The binder covers a surface where a helix lies beside a β-strand on its target, the UPF0102 protein SAMN02910343_01140 from Allisonella histaminiformans.

Target sequence: MGTTSSGRKGEQLAASYLKRKGYAVIANNYRRTHGEVDIIAKDGETLVFVEVKSRKNRAFGNPMDAVNPVKQKRLQFMARQYMAERELCHVNVRFDIVEILWGDTAKQAVKIHHVKNAF

Starting binder, 75 residues: QLTYEDVLKRFSPFLNDKNKRFFKRVLLKQKVDPNDLYLAELIMILILYADEGGLADEEKENFNEKIIFEDEDDQ

Computed backbone of the complex, before any changes:
Amino acid sequence: MGTTSSGRKGEQLAASYLKRKGYAVIANNYRRTHGEVDIIAKDGETLVFVEVKSRKNRAFGNPMDAVNPVKQKRLQFMARQYMAERELCHVNVRFDIVEILWGDTAKQAVKIHHVKNAF
Amino acid sequence: QLTYEDVLKRFSPFLNDKNKRFFKRVLLKQKVDPNDLYLAELIMILILYADEGGLADEEKENFNEKIIFEDEDDQ
């Protein structure tokens, strides 16, 4: 079985949301042997690495959970690899989280919670 | 400048006939700017999610009232 439809839809939704906010989405699901990055985008001149988290609204009560330190280091490593592959120098780098809060029923809103500079 | 027909044509390959009619209804009800292609795309993705998740048709018709976008600047 592949990735669930909800997970894939969450990443698609996050990418479309960022584009609407004026970001240039460069890559989705950037994978290398050392890990993956859900979305790579540019916010103006800033290169942004985005972690997408999906959950149900019913689980409300936790604010945007911090990405654990192991995942943070992995994302930072992936950013350095991406920049090295593309010979990017003198680029501001930022790590964001986009959280998708899916409604339990059609009467509940879907919320998109974007945390800039999350770590 | 795009029209609603341009938007529907752009997204029609991703939608069956039932979902095309639903998509058009949502775009018109919410008065979506046809030039805001990413909002149209967001709405399409929500419709497909509902269809794959097995929501009743009545529940699908309520999606457009509840799209909320929240930005938080740096904490």

All structures and binding outcomes here are computed, and none is measured. Each variant is made from, and compared with, the best design so far, called the reference. Residues belong to the binder unless marked as the target's.

## Variant 1

Q: Is L42->I favourable or unfavourable for predicted binding?

A: Highly favourable, and it becomes the reference. The starting design has no reliable placement on the target, whereas I42, in the binder's third helix, rests against target L13, S16 and Y17. The two side chains are equal in size, so isoleucine's branching probably fits this patch better.

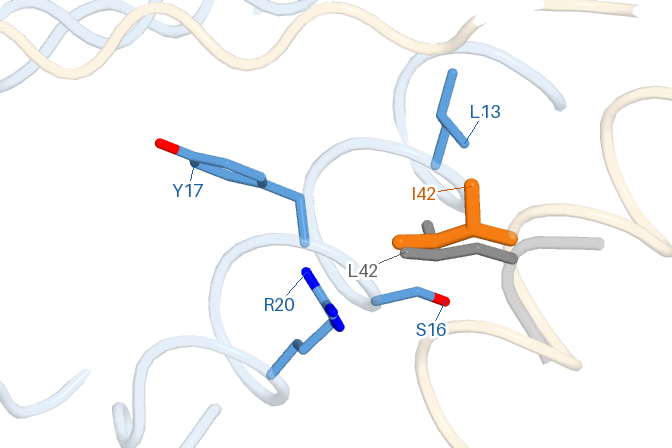
L42->I, with the old side chain gray, the new one orange, and target L13, S16, Y17 and R20 blue. The close-ups each come from a single predicted structure, whose polar contacts are dashed; the description keeps to bonds found in a majority of the models.

## Variant 2

Q: Is L46->Q/N62->M/F69->V predicted to be a stronger or weaker binder than the reference?

A: Far weaker, with no dependable bound structure. In the reference, L46 meets target L13, W102 and V110, F69 meets target Y17 and I112, and N62 has no lasting contact. A polar glutamine and a smaller valine plausibly undermine this hydrophobic packing, though neither is tested alone.

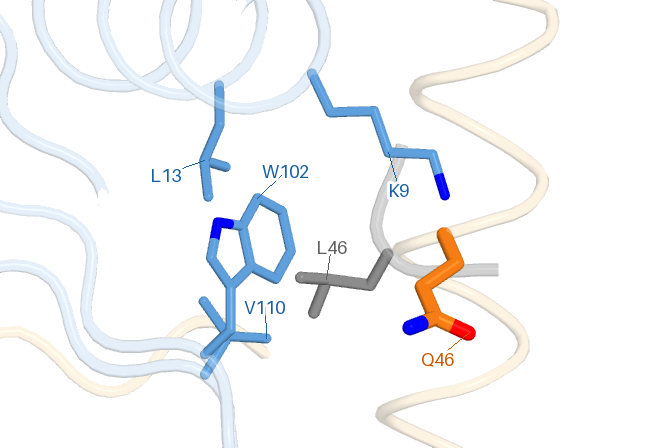
L46->Q with target K9, L13, W102 and V110.

## Variant 3

Q: Evaluate D74->A: better predicted binder, worse, or equivalent?

A: Better, and it is carried forward. Loop residue D74 has no stable partner, while A74 hydrogen-bonds backbone to backbone with target K116. D73 trades its salt bridge with target K116 for a hydrogen bond to target N117, and E72 stops packing against target H113. A small, neutral residue may let the tail lie closer.

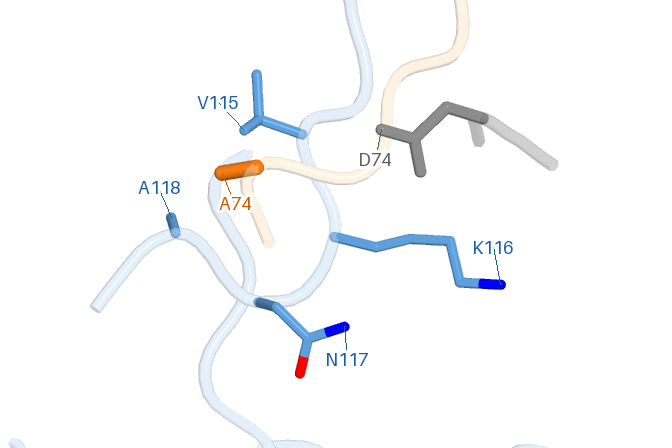
D74->A with target V115, K116, N117 and A118, the old binder overlaid on the new pose.

## Variant 4

Q: After F69->W, is the binder expected to attach better?

A: No, less well. F69, in the binder's strand, touches both Y17 on the target helix and I112 on the target strand, but tryptophan keeps only the latter. D73 and Q75 also lose their contacts with target N117. The larger ring seems to fit this junction poorly.

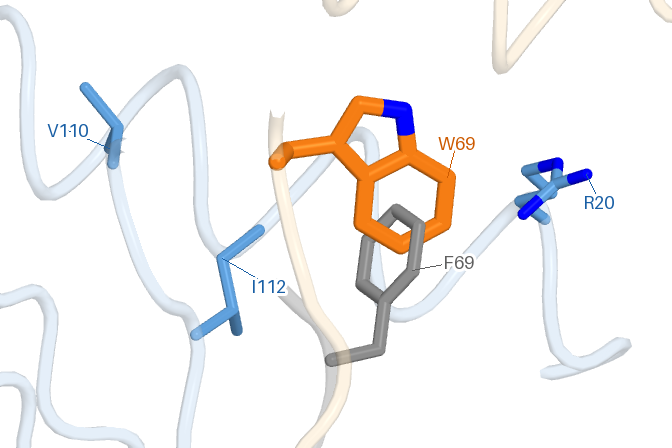
F69->W with target R20, V110 and I112, the old binder overlaid on the new pose.

## Variant 5

Q: For predicted binding, is E65->V an improvement or a regression?

A: An improvement, and it joins the reference. E65 only grazes target A106, Q108 and A109, and valine only grazes target Q108. However, K66 gains a backbone hydrogen bond with target Q108, and I68 reaches target F60. Valine favours β-structure, so it may help by ordering the binder's strand.

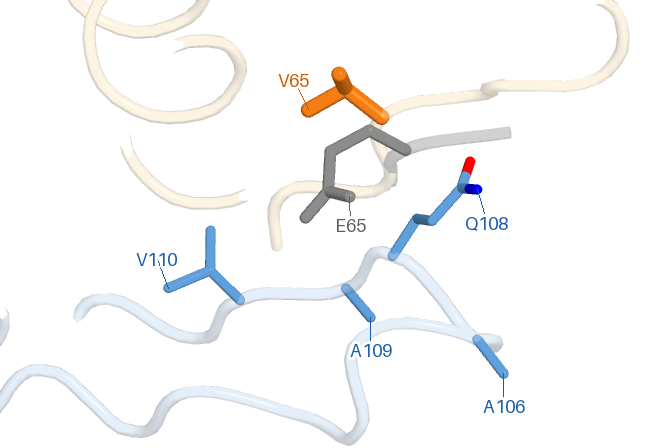
E65->V with target A106, Q108, A109 and V110.

## Variant 6

Q: How does modelled binding shift, if at all, with I42->Y/Y49->I/I67->L?

A: Sharply downward, and the binder can no longer be placed reliably. Beforehand, I42 contacts target L13, S16 and Y17, Y49 contacts target S6, K9 and W102, and I67 contacts target V110. Tyrosine may crowd position 42, but any of these changes could contribute.

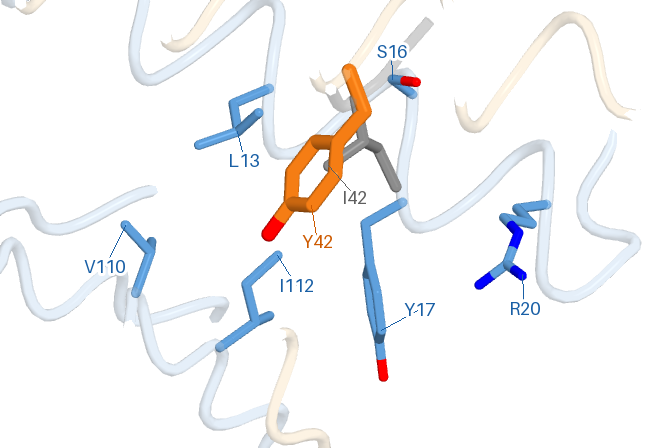
I42->Y with target L13, S16, Y17, R20, V110 and I112.

## Variant 7

Q: Is Y49->V/D71->W/D73->N favourable or unfavourable for predicted binding?

A: Unfavourable. V49 keeps target K9 and W102 but no longer reaches target S6. Position 71 exchanges a hydrogen bond to target Y17 and a salt bridge with target K21 for packing against target H114 and K116. N73 loses the bond to target N117 and only brushes target K116. These effects cannot be separated here.

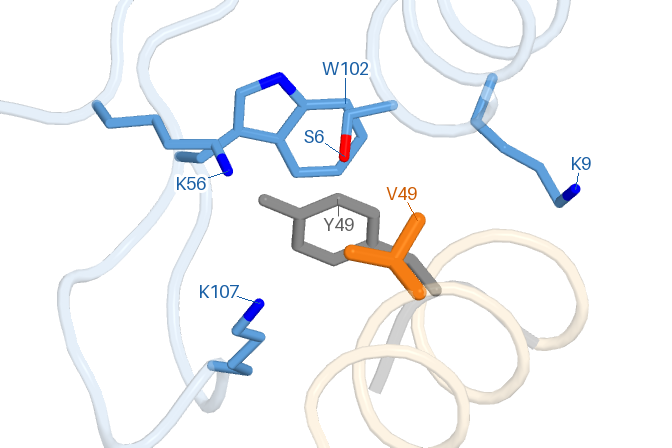
Y49->V with target S6, K9, K56, W102 and K107.

## Variant 8

Q: Is G53->E predicted to bind more strongly or more weakly than the reference?

A: More weakly. G53, in the third helix, has no regular partner, and glutamate adds a salt bridge with target K56. Yet I68 leaves target F60 and Q75 leaves target N117. The new charge pair apparently does not repay the cost of accommodating it.

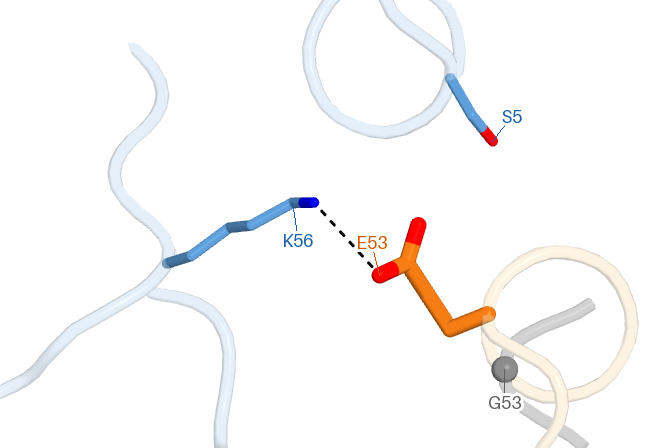
G53->E with target S5 and K56.

## Variant 9

Q: Evaluate I42->S: better predicted binder, worse, or equivalent?

A: Much worse. Serine hydrogen-bonds to target S16, as does the Y38 backbone, but isoleucine's packing against target L13, S16 and Y17 disappears. Hydrogen bonds from D71 to target Y17 and E72 to target H113 also go. Polar contacts seem a poor substitute for a fitted hydrophobic group here.

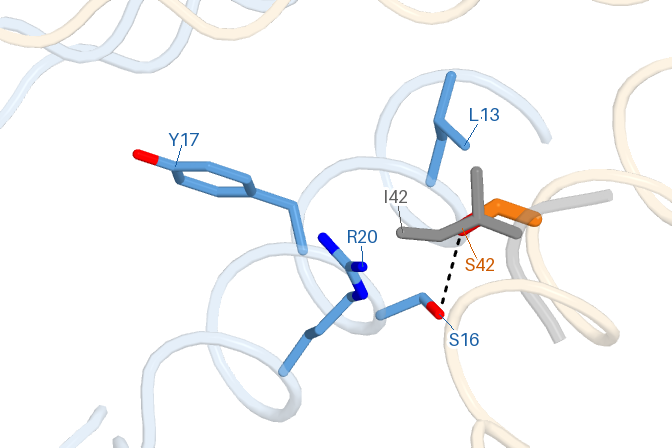
I42->S with target L13, S16, Y17 and R20.

## Variant 10

Q: After E72->V, is the binder expected to attach better?

A: No, about as before, so the reference stands. Valine loses the hydrogen bond to target H113 but retains backbone bonds with target H114 and K116 and packing against target V115. I42 and D71 lose contact with target Y17. Backbone pairing probably matters more at position 72 than charge.

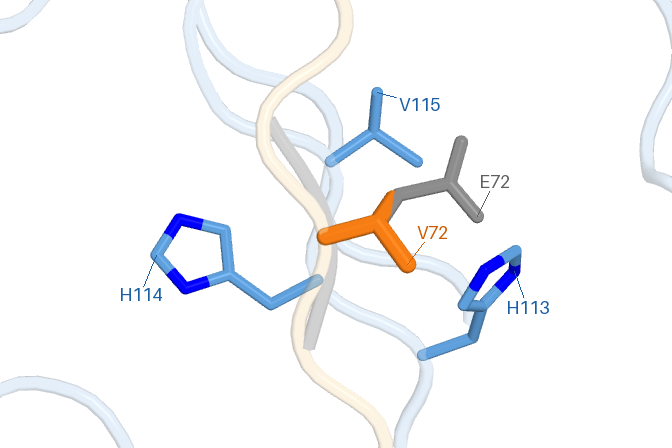
E72->V with target H113, H114 and V115.

## Variant 11

Q: For predicted binding, is A74->E an improvement or a regression?

A: A regression. The backbone bond with target K116 fades to a glancing contact, and D73 loses its bond to target N117. E72 shifts its packing from target V115 to target H113, and I68 leaves target F60. Both acidic residues fare worse than alanine, suggesting that position 74 suits something small and uncharged.

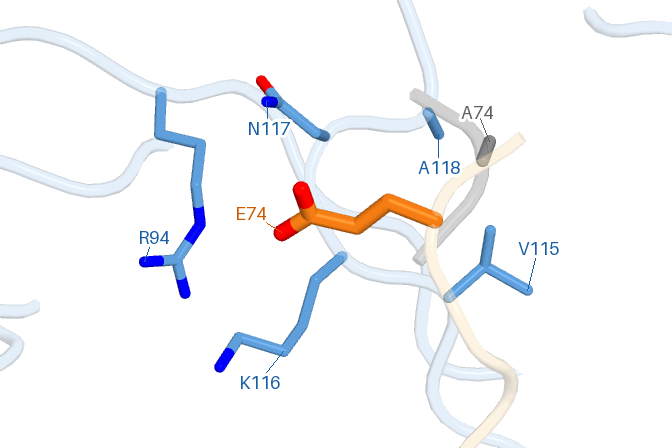
A74->E with target R94, V115, K116, N117 and A118.

## Variant 12

Q: How does modelled binding shift, if at all, with D36->H?

A: Steeply downward. Loop residue D36 forms a salt bridge with target R20, whereas the largely neutral histidine finds no lasting partner. L39 also stops packing against that arginine. The aspartate may both attract it and hold it in place.

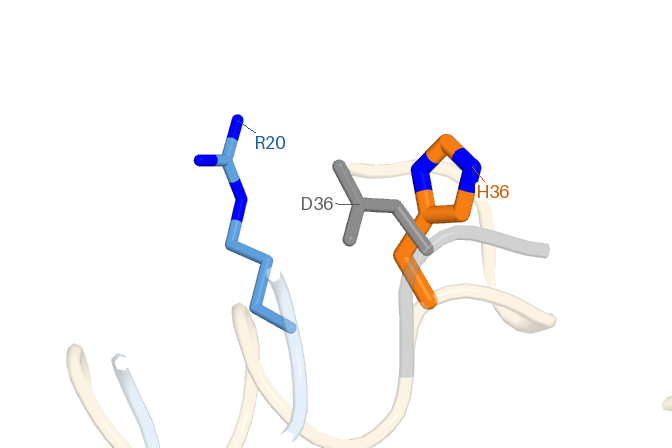
D36->H with target R20.

## Variant 13

Q: Is E59->D favourable or unfavourable for predicted binding?

A: Neither; it looks neutral and is not kept. This position in the fourth helix makes no consistent target contact with either acid. K66 loses its backbone bond with target Q108, at no evident cost.

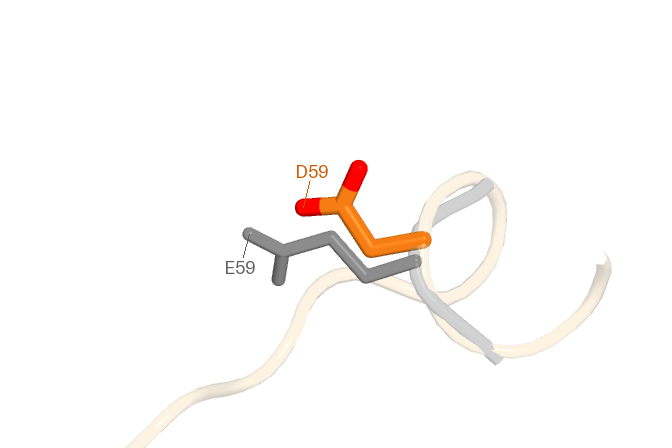
E59->D, with no target residue near enough to draw.

## Variant 14

Q: Is E52->S predicted to be a stronger or weaker binder?

A: Neither, about on par with the reference, which stays. Serine gives up a hydrogen bond to target S5 and a salt bridge with target K9. Such polar contacts compete with water, which may explain why they add little here.

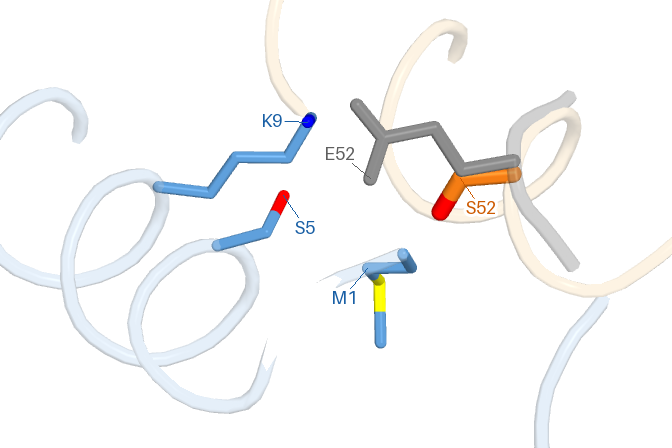
E52->S with target M1, S5 and K9.

## Variant 15

Q: Evaluate D73->P: better predicted binder, worse, or equivalent?

A: Worse. D73 lies against target K116 and hydrogen-bonds to target N117, while proline merely skims the lysine. Q75 also leaves target N117, and I42 leaves target Y17. Proline's constrained backbone may distort the end of the strand.

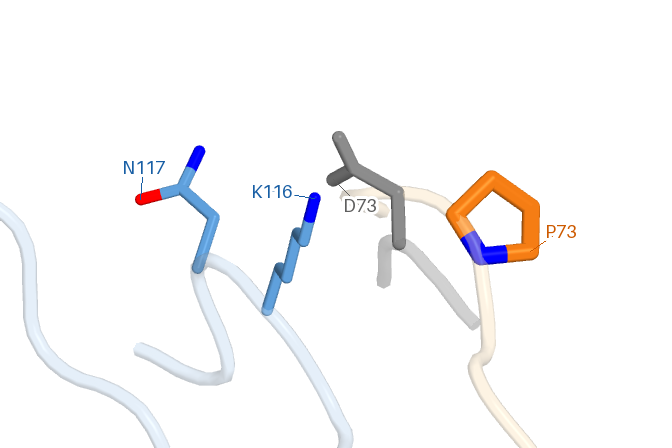
D73->P with target K116 and N117.

## Variant 16

Q: After I45->Y, is the binder expected to attach better?

A: No, about as before, so I45 stays. Tyrosine keeps target Q12 and L13 but loses target K9. Y49 moves from that lysine to target K56, while L48 picks up target K9. E41 loses packing against target S16, and K66 its backbone bond with target Q108. Gains and losses appear to balance.

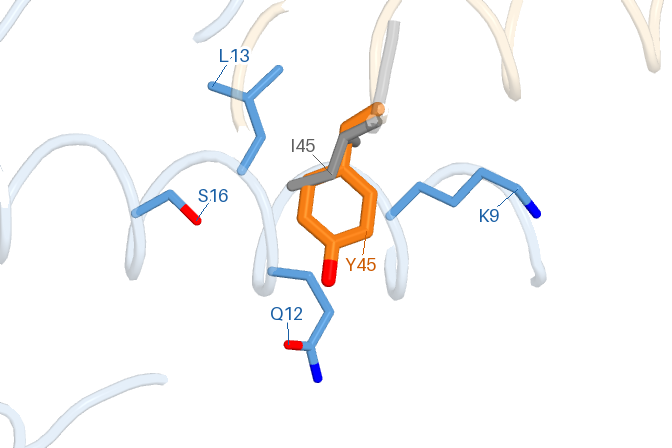
I45->Y with target K9, Q12, L13 and S16.

## Variant 17

Q: For predicted binding, is E59->L/E70->Q/D73->E an improvement or a regression?

A: A large regression. Position 59 still has no regular partner. Q70 keeps its backbone bonds but loses its salt bridge and packing with target K111, and E73 loses the bond to target N117. Y49, I67 and I68 part from target K9, V110 and F60, respectively. No single change can be blamed.

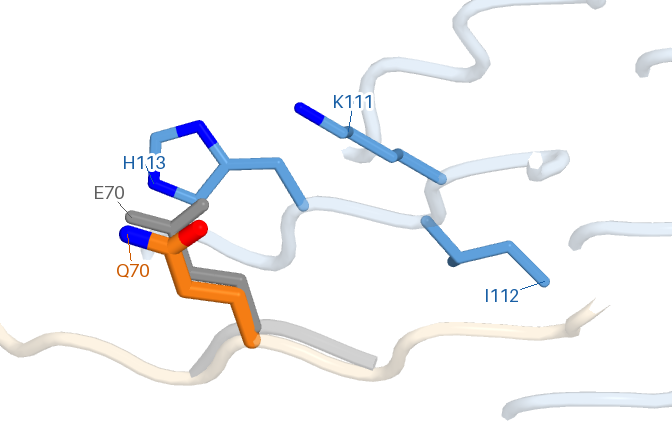
E70->Q with target K111, I112 and H113.

## Variant 18

Q: How does modelled binding shift, if at all, with E70->S?

A: It holds about level, and the reference is unchanged. Serine loses target K111, keeps the backbone bonds with target I112 and H114, and hydrogen-bonds to target H113. New packing by D71, E72 and D73 may offset lost contacts with target V110 and Y17. The salt bridge looks dispensable, so its loss alone is unlikely to explain variant 17.

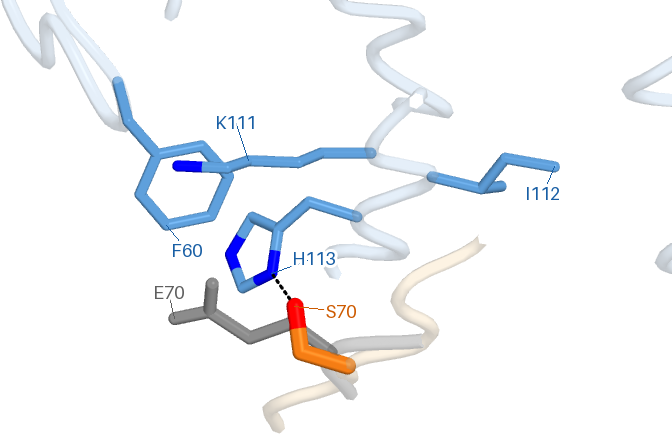
E70->S with target F60, K111, I112 and H113.

## Variant 19

Q: Is K60->D/N64->S/D71->M favourable or unfavourable for predicted binding?

A: Favourable, and all three changes are kept. Position 60 still lacks a stable contact, and position 64 still only grazes target K107 and Q108. M71 trades polar bonds with target Y17 and K21 for packing against target H114 and K116. A50 gains target Q108, while E72 loses its bond to target H113. Methionine's packing may help, but it is not tested alone, and W71 reaches the same residues in the lower-ranked variant 7.

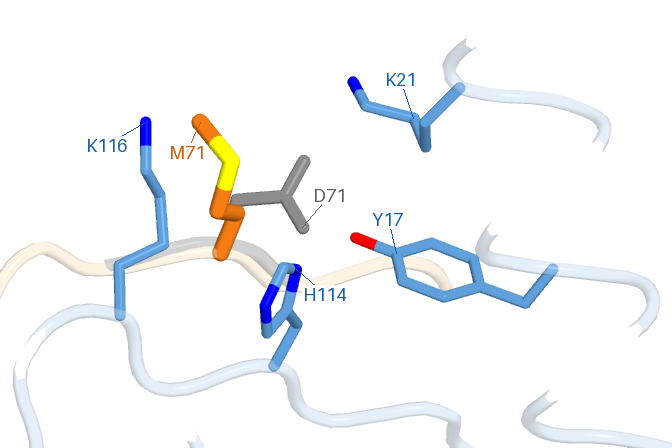
D71->M with target Y17, K21, H114 and K116.

## The resulting design

The best design combines L42->I/K60->D/N64->S/E65->V/D71->M/D74->A and is predicted to bind far better than the start.

Its sequence: QLTYEDVLKRFSPFLNDKNKRFFKRVLLKQKVDPNDLYLAEIIMILILYADEGGLADEEDENFSVKIIFEMEDAQ

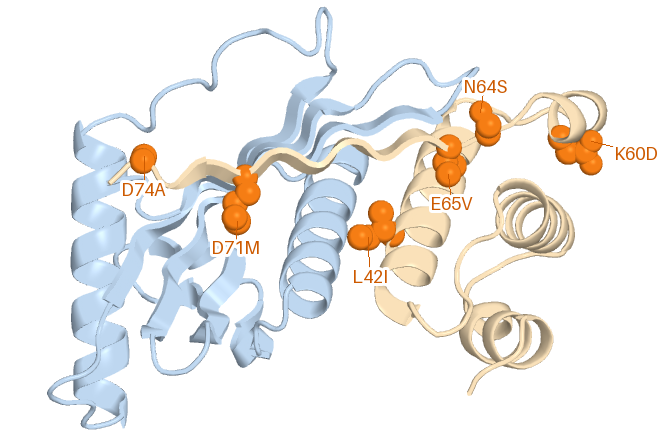
The final complex, with the target pale blue, the binder pale orange, and side chains that differ from the start as orange spheres.

## What this target wants

The predictions favour a binder helix laid along the target helix, with isoleucine at 42 against target L13, S16 and Y17, and aspartate at 36 paired with target R20. Phenylalanine at 69 spans the target's helix and strand. L46 and Y49 cover target W102, though they are changed only in combinations.

They also favour a strand pairing through its backbone with target Q108 to K116, with valine at 65, aspartate at 73 reaching target N117, and a small, neutral alanine at 74. Methionine at 71 is compatible with this arrangement. Positions 45, 52, 59, 70 and 72 tolerate the single changes tried.

The predictions argue against leucine or serine at 42, histidine at 36, tryptophan at 69, proline at 73 and acids at 74. They also disfavour glutamate at 53, even though it adds a salt bridge.